Biochemist: A tyrosine on one of the target's strands stands out at this site, with an aspartate on a nearby strand. The target is a phosphoesterase from Aerococcus, and the binder is a 90-residue minibinder.

Target sequence: MKILLVSDNHGDQEILDQLASRYHDQVDLMLHLGDSEAKADNLIWSLMDTVKGNMDFESMPTILNYQLTEHCQLTITHGHLYNVNRHLDDLLALAKIEGSQIVAYGHTHIMDYQEINGITVVNPGSISRPRGSYPMGSFAILELAGDQVKGVTFYNRDFEVIVEK

Starting binder: RLLDDGADIRRNVRIGEDGSFTVEQEVRRDDEDSYQEFVRAVQREARRRLRVPFRRFDDIDEVAAFLRELGFDVDFERDGNRQRLEVRRQ

This is the structural model for those sequences.
């Protein structure tokens, strides 16, 4: 199973349309982690699922869970309600309350992939406004094998691999 | 808990290996905007999981009727602040 994660495009409609056009038939899910600044009825949401970021004012979910298998659940949230600029404790607590093995977030504009207390934590970075060490916007494809995370690949805006983890 | 300050919608999606799925959400207010977001979410999962082309519907009963006509089992529940739709292959 392949899951595309994109976040924090801040009104850049074109990059979302390009991602959907390129990957809609190559991945099983396309998930936007918030701060799209798009309307709730934007046609992109027919192809991607989104959560509400701090710059979004439309009716959108703040927490979205995917029970991917009987034993593997993914929680997505933007992270602005969970203090992710300071630490991951509240985000991890959310994942535990929701019963999830994987939590994906945005907001920091910094790529992240780690395992903490048996929970996989992933952030694709910002596709439009990167704040980490890599000088371009990024997105990610998370791969699962059955109930387990196999890995993540980070890509830049030109669809080139940044890193595989 | 499930709905904090600033949280309008909490959604759960369950995905079956046979293309079955469940969309459930809890909302702060059962208003038109949250209902339309539920209808869109159900249609996204139906298109993705069942690979059925269908026109956009604004009413969950129309979505359910269309899926049943195609031979799927559909259960829909709406109770206060909770909305749930389950789709199964027959």
């Amino acid at each position: 199973m392949k899951i595309l994660l994109v976040s924090d495009n801040h009104g850049d409609q074109e990059i979302l349309d390009q991602l959907a056009s390129r990957y809609h038939d190559q991945v099983d899910l396309m998930l936007h982690l918030g701060d799209s600044e798009a309307k709730a009825d934007n046609l992109i949401w027919s192809l991607m699922d989104t959560v509400k970021g701090n710059m979004d004012f439309e009716s959108m979910p703040t927490i979205l869970n995917y029970q991917l298998t009987e034993h593997c659940q993914l929680t997505i949230t933007h992270g602005h309600l969970y203090n992710v600029n300071r630490h991951l404790d509240d985000l991890l607590a959310l994942a535990k309350i929701e019963g999830s093995q994987i939590v994906a977030y945005g907001h920091t504009h910094i790529m992240d992939y780690q395992e903490i207390n048996g929970i996989t934590v992933v952030n694709p970075g910002s596709i439009s406004r990167p704040r980490g060490s890599y000088p371009m916007g990024s997105f990610a494809i998370l791969e699962l094998a059955g109930d387990q995370v196999k890995g993540v690949t980070f890509y830049n805006r030109d669809f080139e691999v940044i890193v595989e983890k | 808990r499930l709905l904090d300050d600033g949280a309008d919608i909490r959604r759960n999606v369950r995905i079956g290996e046979d293309g079955s799925f469940t969309v459930e959400q809890e909302v702060r207010r059962d208003d038109e905007d949250s209902y339309q977001e539920f209808v869109r979410a159900v249609q996204r999962e139906a298109r993705r999981r069942l690979r059925v082309p269908f026109r956009r519907f604004d009413d969950i009963d129309e979505v359910a009727a269309f899926l049943r006509e195609l031979g799927f089992d559909v259960d829909f529940e709406r109770d206060g602040n909770r909305q749930r739709l389950e789709v199964r292959r027959q």

How do they fit together?

Structural biologist: The binder's first strand pairs with the target's backbone from Thr62 to Gln67, a stretch that includes that tyrosine, Tyr66. The binder's first helix lies alongside, presenting arginines to the target around Ala40, Trp45 and Asp49. Nothing here is measured in a lab: the structures and every mutation's effect are computed. Each variant is made from, and compared with, the baseline, meaning the best design so far.

Biochemist: Which way does binding move with p.Leu2Ile in the binder?

Structural biologist: No change is predicted. In the binder's opening loop, Leu2 grazes the target's Ile63 and Glu98, whereas isoleucine rests against Tyr82 and Leu94. That new hydrophobic contact brings no evident benefit, so leucine stays.

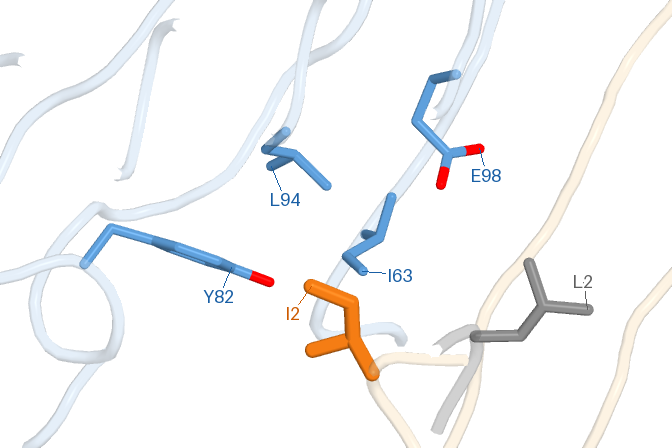
The p.Leu2Ile mutation near target Ile63, Tyr82, Leu94 and Glu98, with the old side chain gray, the new one orange and target residues blue. The close-ups each come from a single predicted structure, whose polar contacts are dashed; a bond that most other predictions lack is treated as absent in the text.

Biochemist: Rank p.Ala7Pro against the baseline. Which binds more strongly?

Structural biologist: Neither; they look equivalent in the predictions. Ala7, in the same loop, touches the target's Thr62, and proline touches Ile63 instead. One small contact replaces another, and we keep alanine.

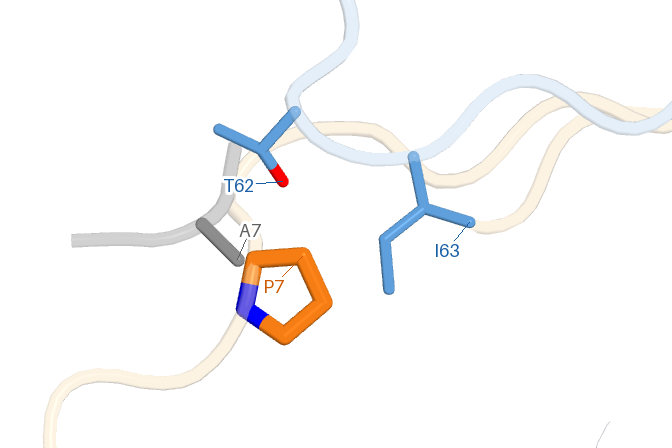
The p.Ala7Pro mutation with target Thr62 and Ile63.

Biochemist: Does p.Asp5Asn improve affinity?

Structural biologist: No, predicted affinity is steady. Asp5 of that loop only brushes the target's Leu81, and asparagine brushes Leu81 and Tyr82. The negative charge seems dispensable, and the baseline stands.

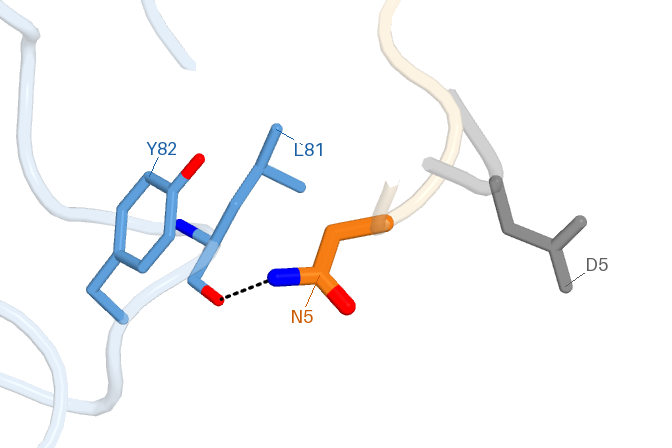
The p.Asp5Asn mutation with target Leu81 and Tyr82.

Biochemist: Can p.Arg56Lys be regarded as beneficial?

Structural biologist: No, it is computed to be inconsequential. Arg56, in a later binder loop, just reaches the target's Asp41, while lysine makes no lasting contact. The binder's Arg40 and Arg44 also lose some packing against target Ala40 and Trp45, respectively, without apparent cost. Arginine stays.

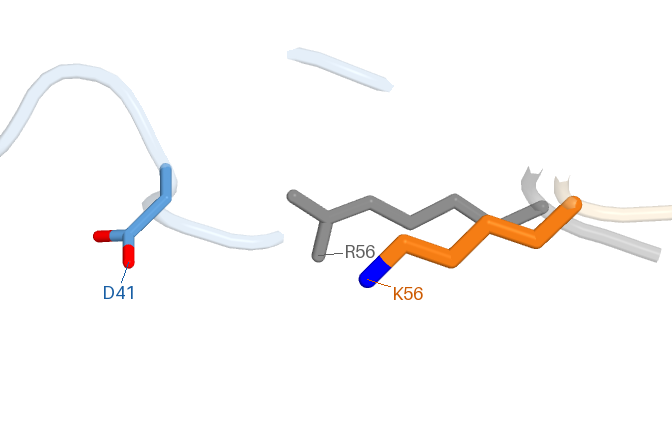
The p.Arg56Lys mutation with target Asp41.

Biochemist: Evaluate p.Asp33Pro: better binder, worse or equivalent?

Structural biologist: Equivalent, as modelled, so it is not adopted. Both residues merely skim the target's Ser59. Position 33 lies at the start of the binder's first helix, where proline is often tolerated.

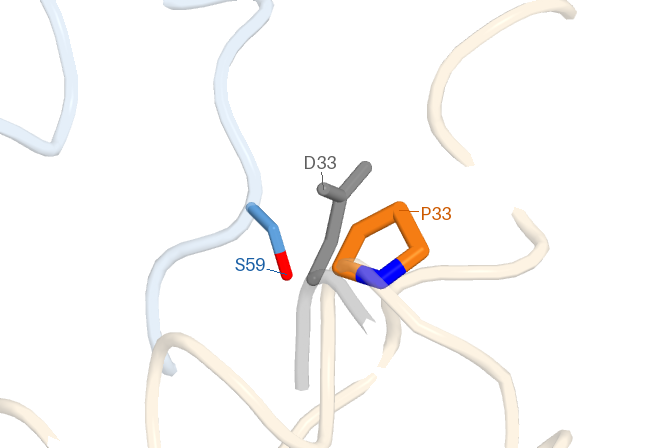
The p.Asp33Pro mutation with target Ser59.

Biochemist: If I drop p.Asp8Tyr from the panel, do I miss a better binder?

Structural biologist: No, it is expected to bind about the same. Asp8, just before the binder's first strand, forms a salt bridge with the target's Lys52. Tyrosine gives that up and hardly reaches Thr62, which suggests that the bridge contributes little. The baseline is unchanged.

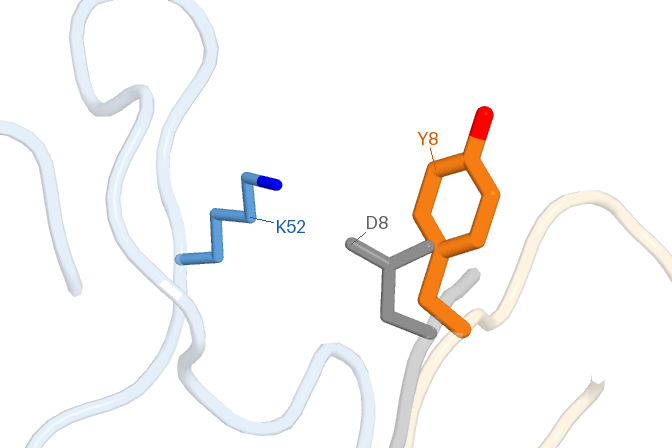
The p.Asp8Tyr mutation with target Lys52.

Biochemist: What direction does binding take with p.Arg11Pro?

Structural biologist: Predicted binding deteriorates sharply. Arg11, in the middle of the binder's first strand, lies against the target's Pro61 and Leu64 and makes backbone hydrogen bonds with Ile63 and Asn65. The variant cannot be placed reliably on the target, so its contacts are unknown. Proline lacks an amide hydrogen and restricts the backbone, so it probably disrupts the strand pairing. We keep arginine.

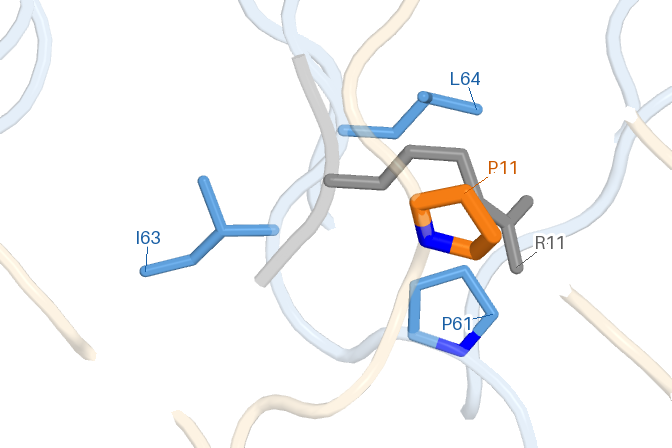
The p.Arg11Pro variant laid onto the earlier design's pose, with target Pro61, Ile63 and Leu64.

Biochemist: Between p.Ile15Leu and the baseline, which binds more strongly?

Structural biologist: The variant is predicted to be stronger, and it becomes the baseline. Ile15, at the end of the binder's first strand, sits against the target's Tyr66 and pairs with the Gln67 backbone. Leucine keeps both and also reaches Leu68. Branching farther from the backbone may help it fit this hydrophobic patch.

Other binder residues adjust too. Arg11 gains a salt bridge with the target's Asp49 while Arg48 loses its own, Arg44 shifts its packing from Trp45 to Met48, and Glu45 settles against Tyr66. The benefit may be spread over these changes.

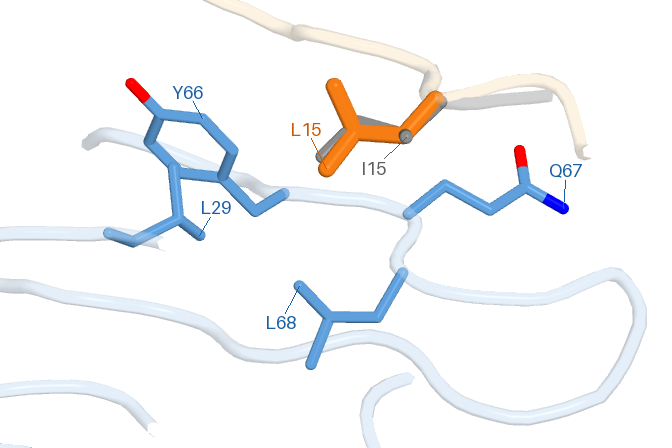
The p.Ile15Leu mutation with target Leu29, Tyr66, Gln67 and Leu68.

Biochemist: Is affinity any higher with p.Arg44Lys?

Structural biologist: No, predicted affinity drops a long way. From the binder's helix, Arg44 hydrogen-bonds to the target's Trp45 backbone, lies along Ser46, Met48 and Asp49, and forms a salt bridge with Asp49. Lysine keeps the bridge and bonds to the Trp45 and Met48 backbones, but loses the packing.

Elsewhere in the binder, Arg48 replaces Arg11 in bridging to Asp49, Leu15 leaves the target's Tyr66, and Arg40 loses its bond to the target's Ala40 backbone. Charge alone seems insufficient: arginine's broad, flat guanidinium group may help seat the whole interface. It stays.

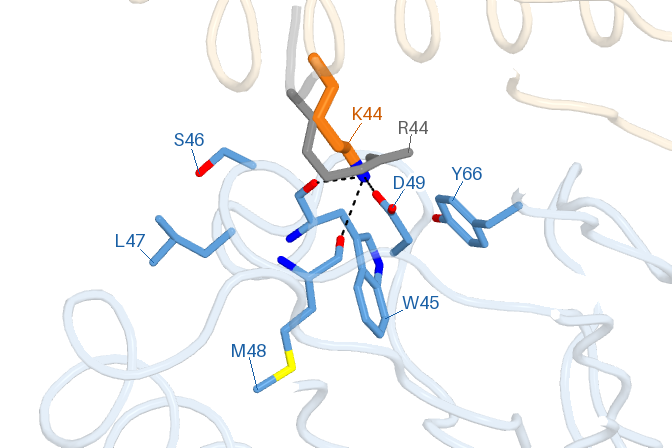
The p.Arg44Lys mutation with target Trp45, Ser46, Leu47, Met48, Asp49 and Tyr66.

Biochemist: Does p.Ser34Ala benefit engagement of the target?

Structural biologist: No, it makes no predicted difference. Early in the binder's helix, serine and alanine alike only graze the target's Ser59. The binder's Glu45 loses its packing against Tyr66 with no clear penalty. Serine remains.

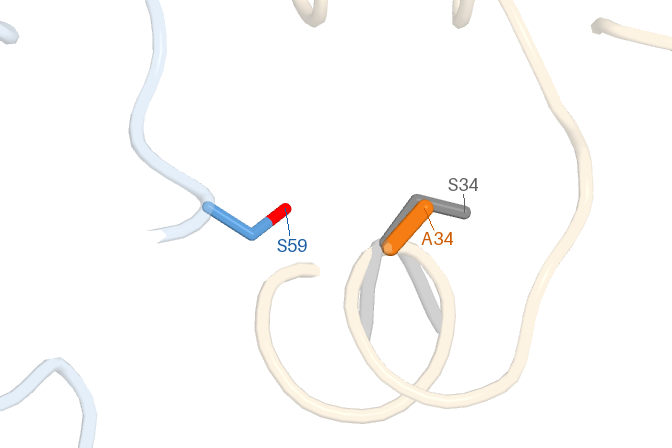
The p.Ser34Ala mutation with target Ser59.

Biochemist: Is p.Asp33Thr better, worse or equivalent?

Structural biologist: It is predicted to be a worse binder, so aspartate stays. Threonine makes fuller contact with the target's Ser59 than aspartate does, and the binder's Asp8 loses its bridge to Lys52. The contacts don't explain the decline: losing that bridge was harmless earlier, as was replacing Asp33 with proline, though both were on the previous baseline.

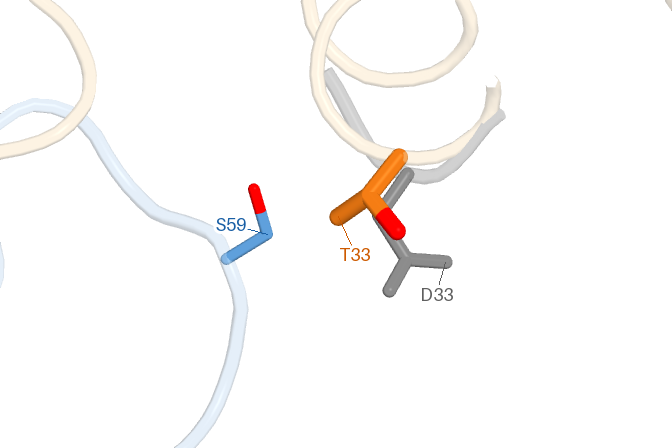
The p.Asp33Thr mutation with target Ser59.

Biochemist: I'm tempted to drop p.Val13Gln. Would I be missing a better binder?

Structural biologist: No, drop it; computed binding declines. Val13, in the binder's first strand, pairs with the backbone of target Asn65 and Gln67 and rests against Tyr66. Glutamine keeps all of that, but neighboring binder residues shift. Leu15 leaves Tyr66, Arg44 leaves Met48, and Arg48 takes over the Asp49 bridge from Arg11, much as with p.Arg44Lys. Compact, strand-favoring valine probably suits this spot beside the ring better than a long polar side chain.

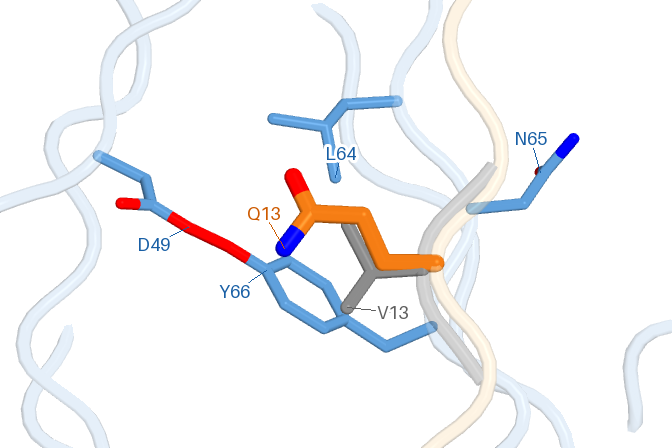
The p.Val13Gln mutation with target Asp49, Leu64, Asn65 and Tyr66.

Biochemist: Does p.Asp5Ser move binding up or down?

Structural biologist: Neither, by prediction. Like asparagine before it, serine makes only glancing contact with the target's Leu81 and Tyr82, where aspartate brushes Leu81. This loop position seems indifferent among the small polar residues tried, and aspartate stays.

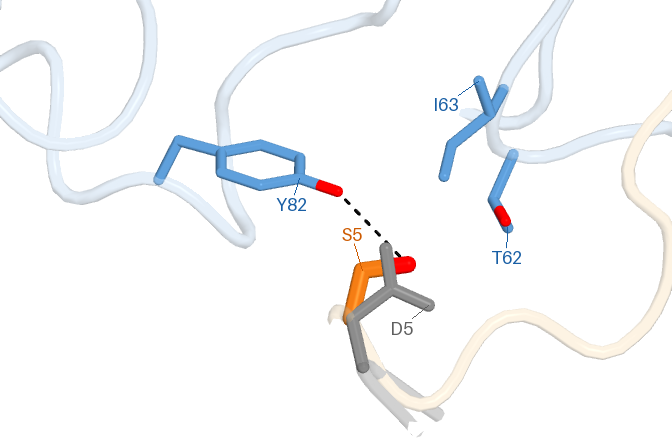
The p.Asp5Ser mutation with target Thr62, Ile63 and Tyr82.

Biochemist: How does p.Arg48Leu rank against the baseline?

Structural biologist: The variant appears stronger in the predictions and becomes the baseline. Arg48, late in the binder's helix, hydrogen-bonds to the backbone of target Val27 and Asp28 and touches Leu29. Leucine gives those up and nestles against the target's Leu47.

Other binder residues gain contacts: Arg47 also meets Leu47, Arg49 bonds to the Asp28 backbone, and Arg56 bonds to the Asp41 backbone. A plausible reading is that leucine gives this hydrophobic surface a matching partner, while the neighboring Arg49 takes over the polar role.

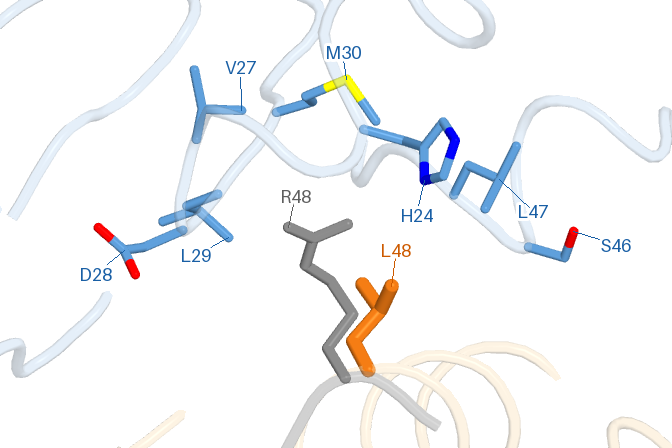
The p.Arg48Leu mutation with target His24, Val27, Asp28, Leu29, Met30, Ser46 and Leu47.

Biochemist: Does affinity rise with p.Asn12Thr?

Structural biologist: No, modelled affinity holds level. Asn12, in the binder's first strand, hydrogen-bonds to the target's Asn65, and threonine keeps that bond while adding some packing there. The binder's Glu37 gains contact with Pro61, but its Arg47 and Arg56 lose their holds on Leu47 and Asp41. Either polar residue seems to serve, and we retain asparagine.

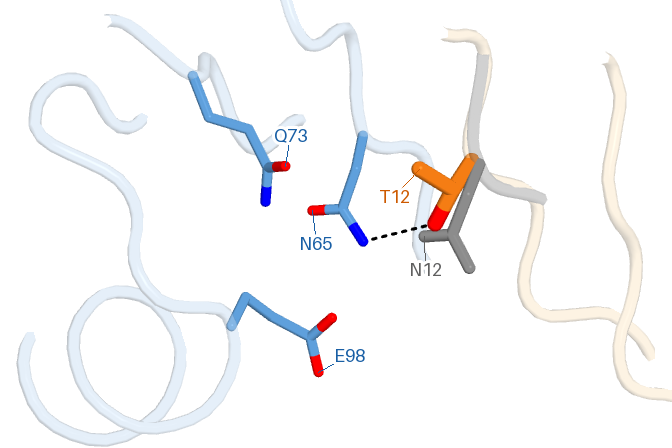
The p.Asn12Thr mutation with target Asn65, Gln73 and Glu98.

Biochemist: Would you call p.Gln90Arg beneficial?

Structural biologist: No, its predicted effect is negligible, and it is not carried forward. Neither residue at the binder's C-terminus makes a stable contact with the target. The bond from binder Arg56 to target Asp41 disappears again without cost, so it probably matters little.

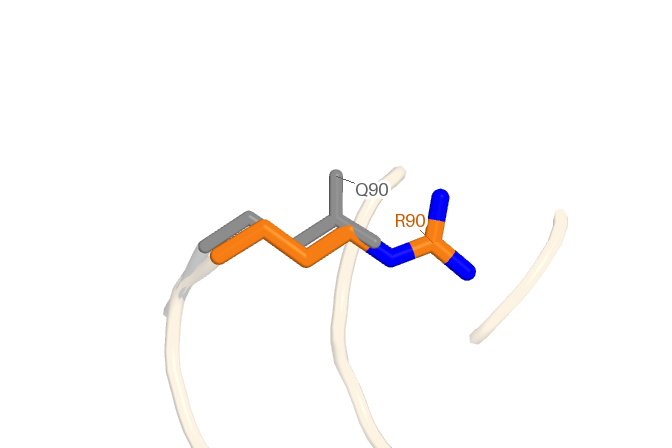
The p.Gln90Arg mutation, with no target residue close enough to be drawn.

Biochemist: Which design is best overall?

Structural biologist: The one carrying p.Ile15Leu and p.Arg48Leu. It is predicted to bind far better than the starting design, and its interface is modelled with confidence.

Final binder: RLLDDGADIRRNVRLGEDGSFTVEQEVRRDDEDSYQEFVRAVQREARLRLRVPFRRFDDIDEVAAFLRELGFDVDFERDGNRQRLEVRRQ

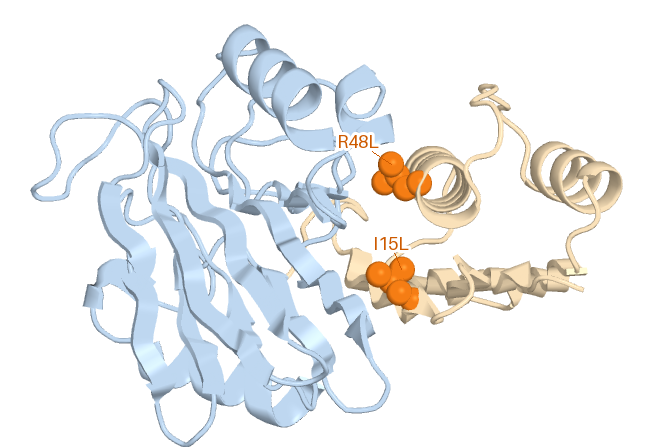
The whole final complex, with the target pale blue, the binder pale orange and the side chains that differ from the start as orange spheres.

Biochemist: So what does this target want from a binder?

Structural biologist: The predictions favor an unbroken strand, binder residues 9 to 15, paired with the target's Thr62 to Gln67. Beside the target's Tyr66, they favor hydrophobic side chains: valine at binder position 13 and leucine over isoleucine at 15. Position 12 accepts asparagine or threonine, each bonding to the target's Asn65.

On the helix, they favor arginine at 44, which lies along the target and shares its Asp49 with the binder's Arg11, and leucine at 48, against the target's Leu47. The substitutions tried in the binder's loops make little difference.

What they disfavor is proline at 11 within the paired strand, lysine at 44 despite its matching charge, polar glutamine at 13 and, for unclear reasons, threonine at 33.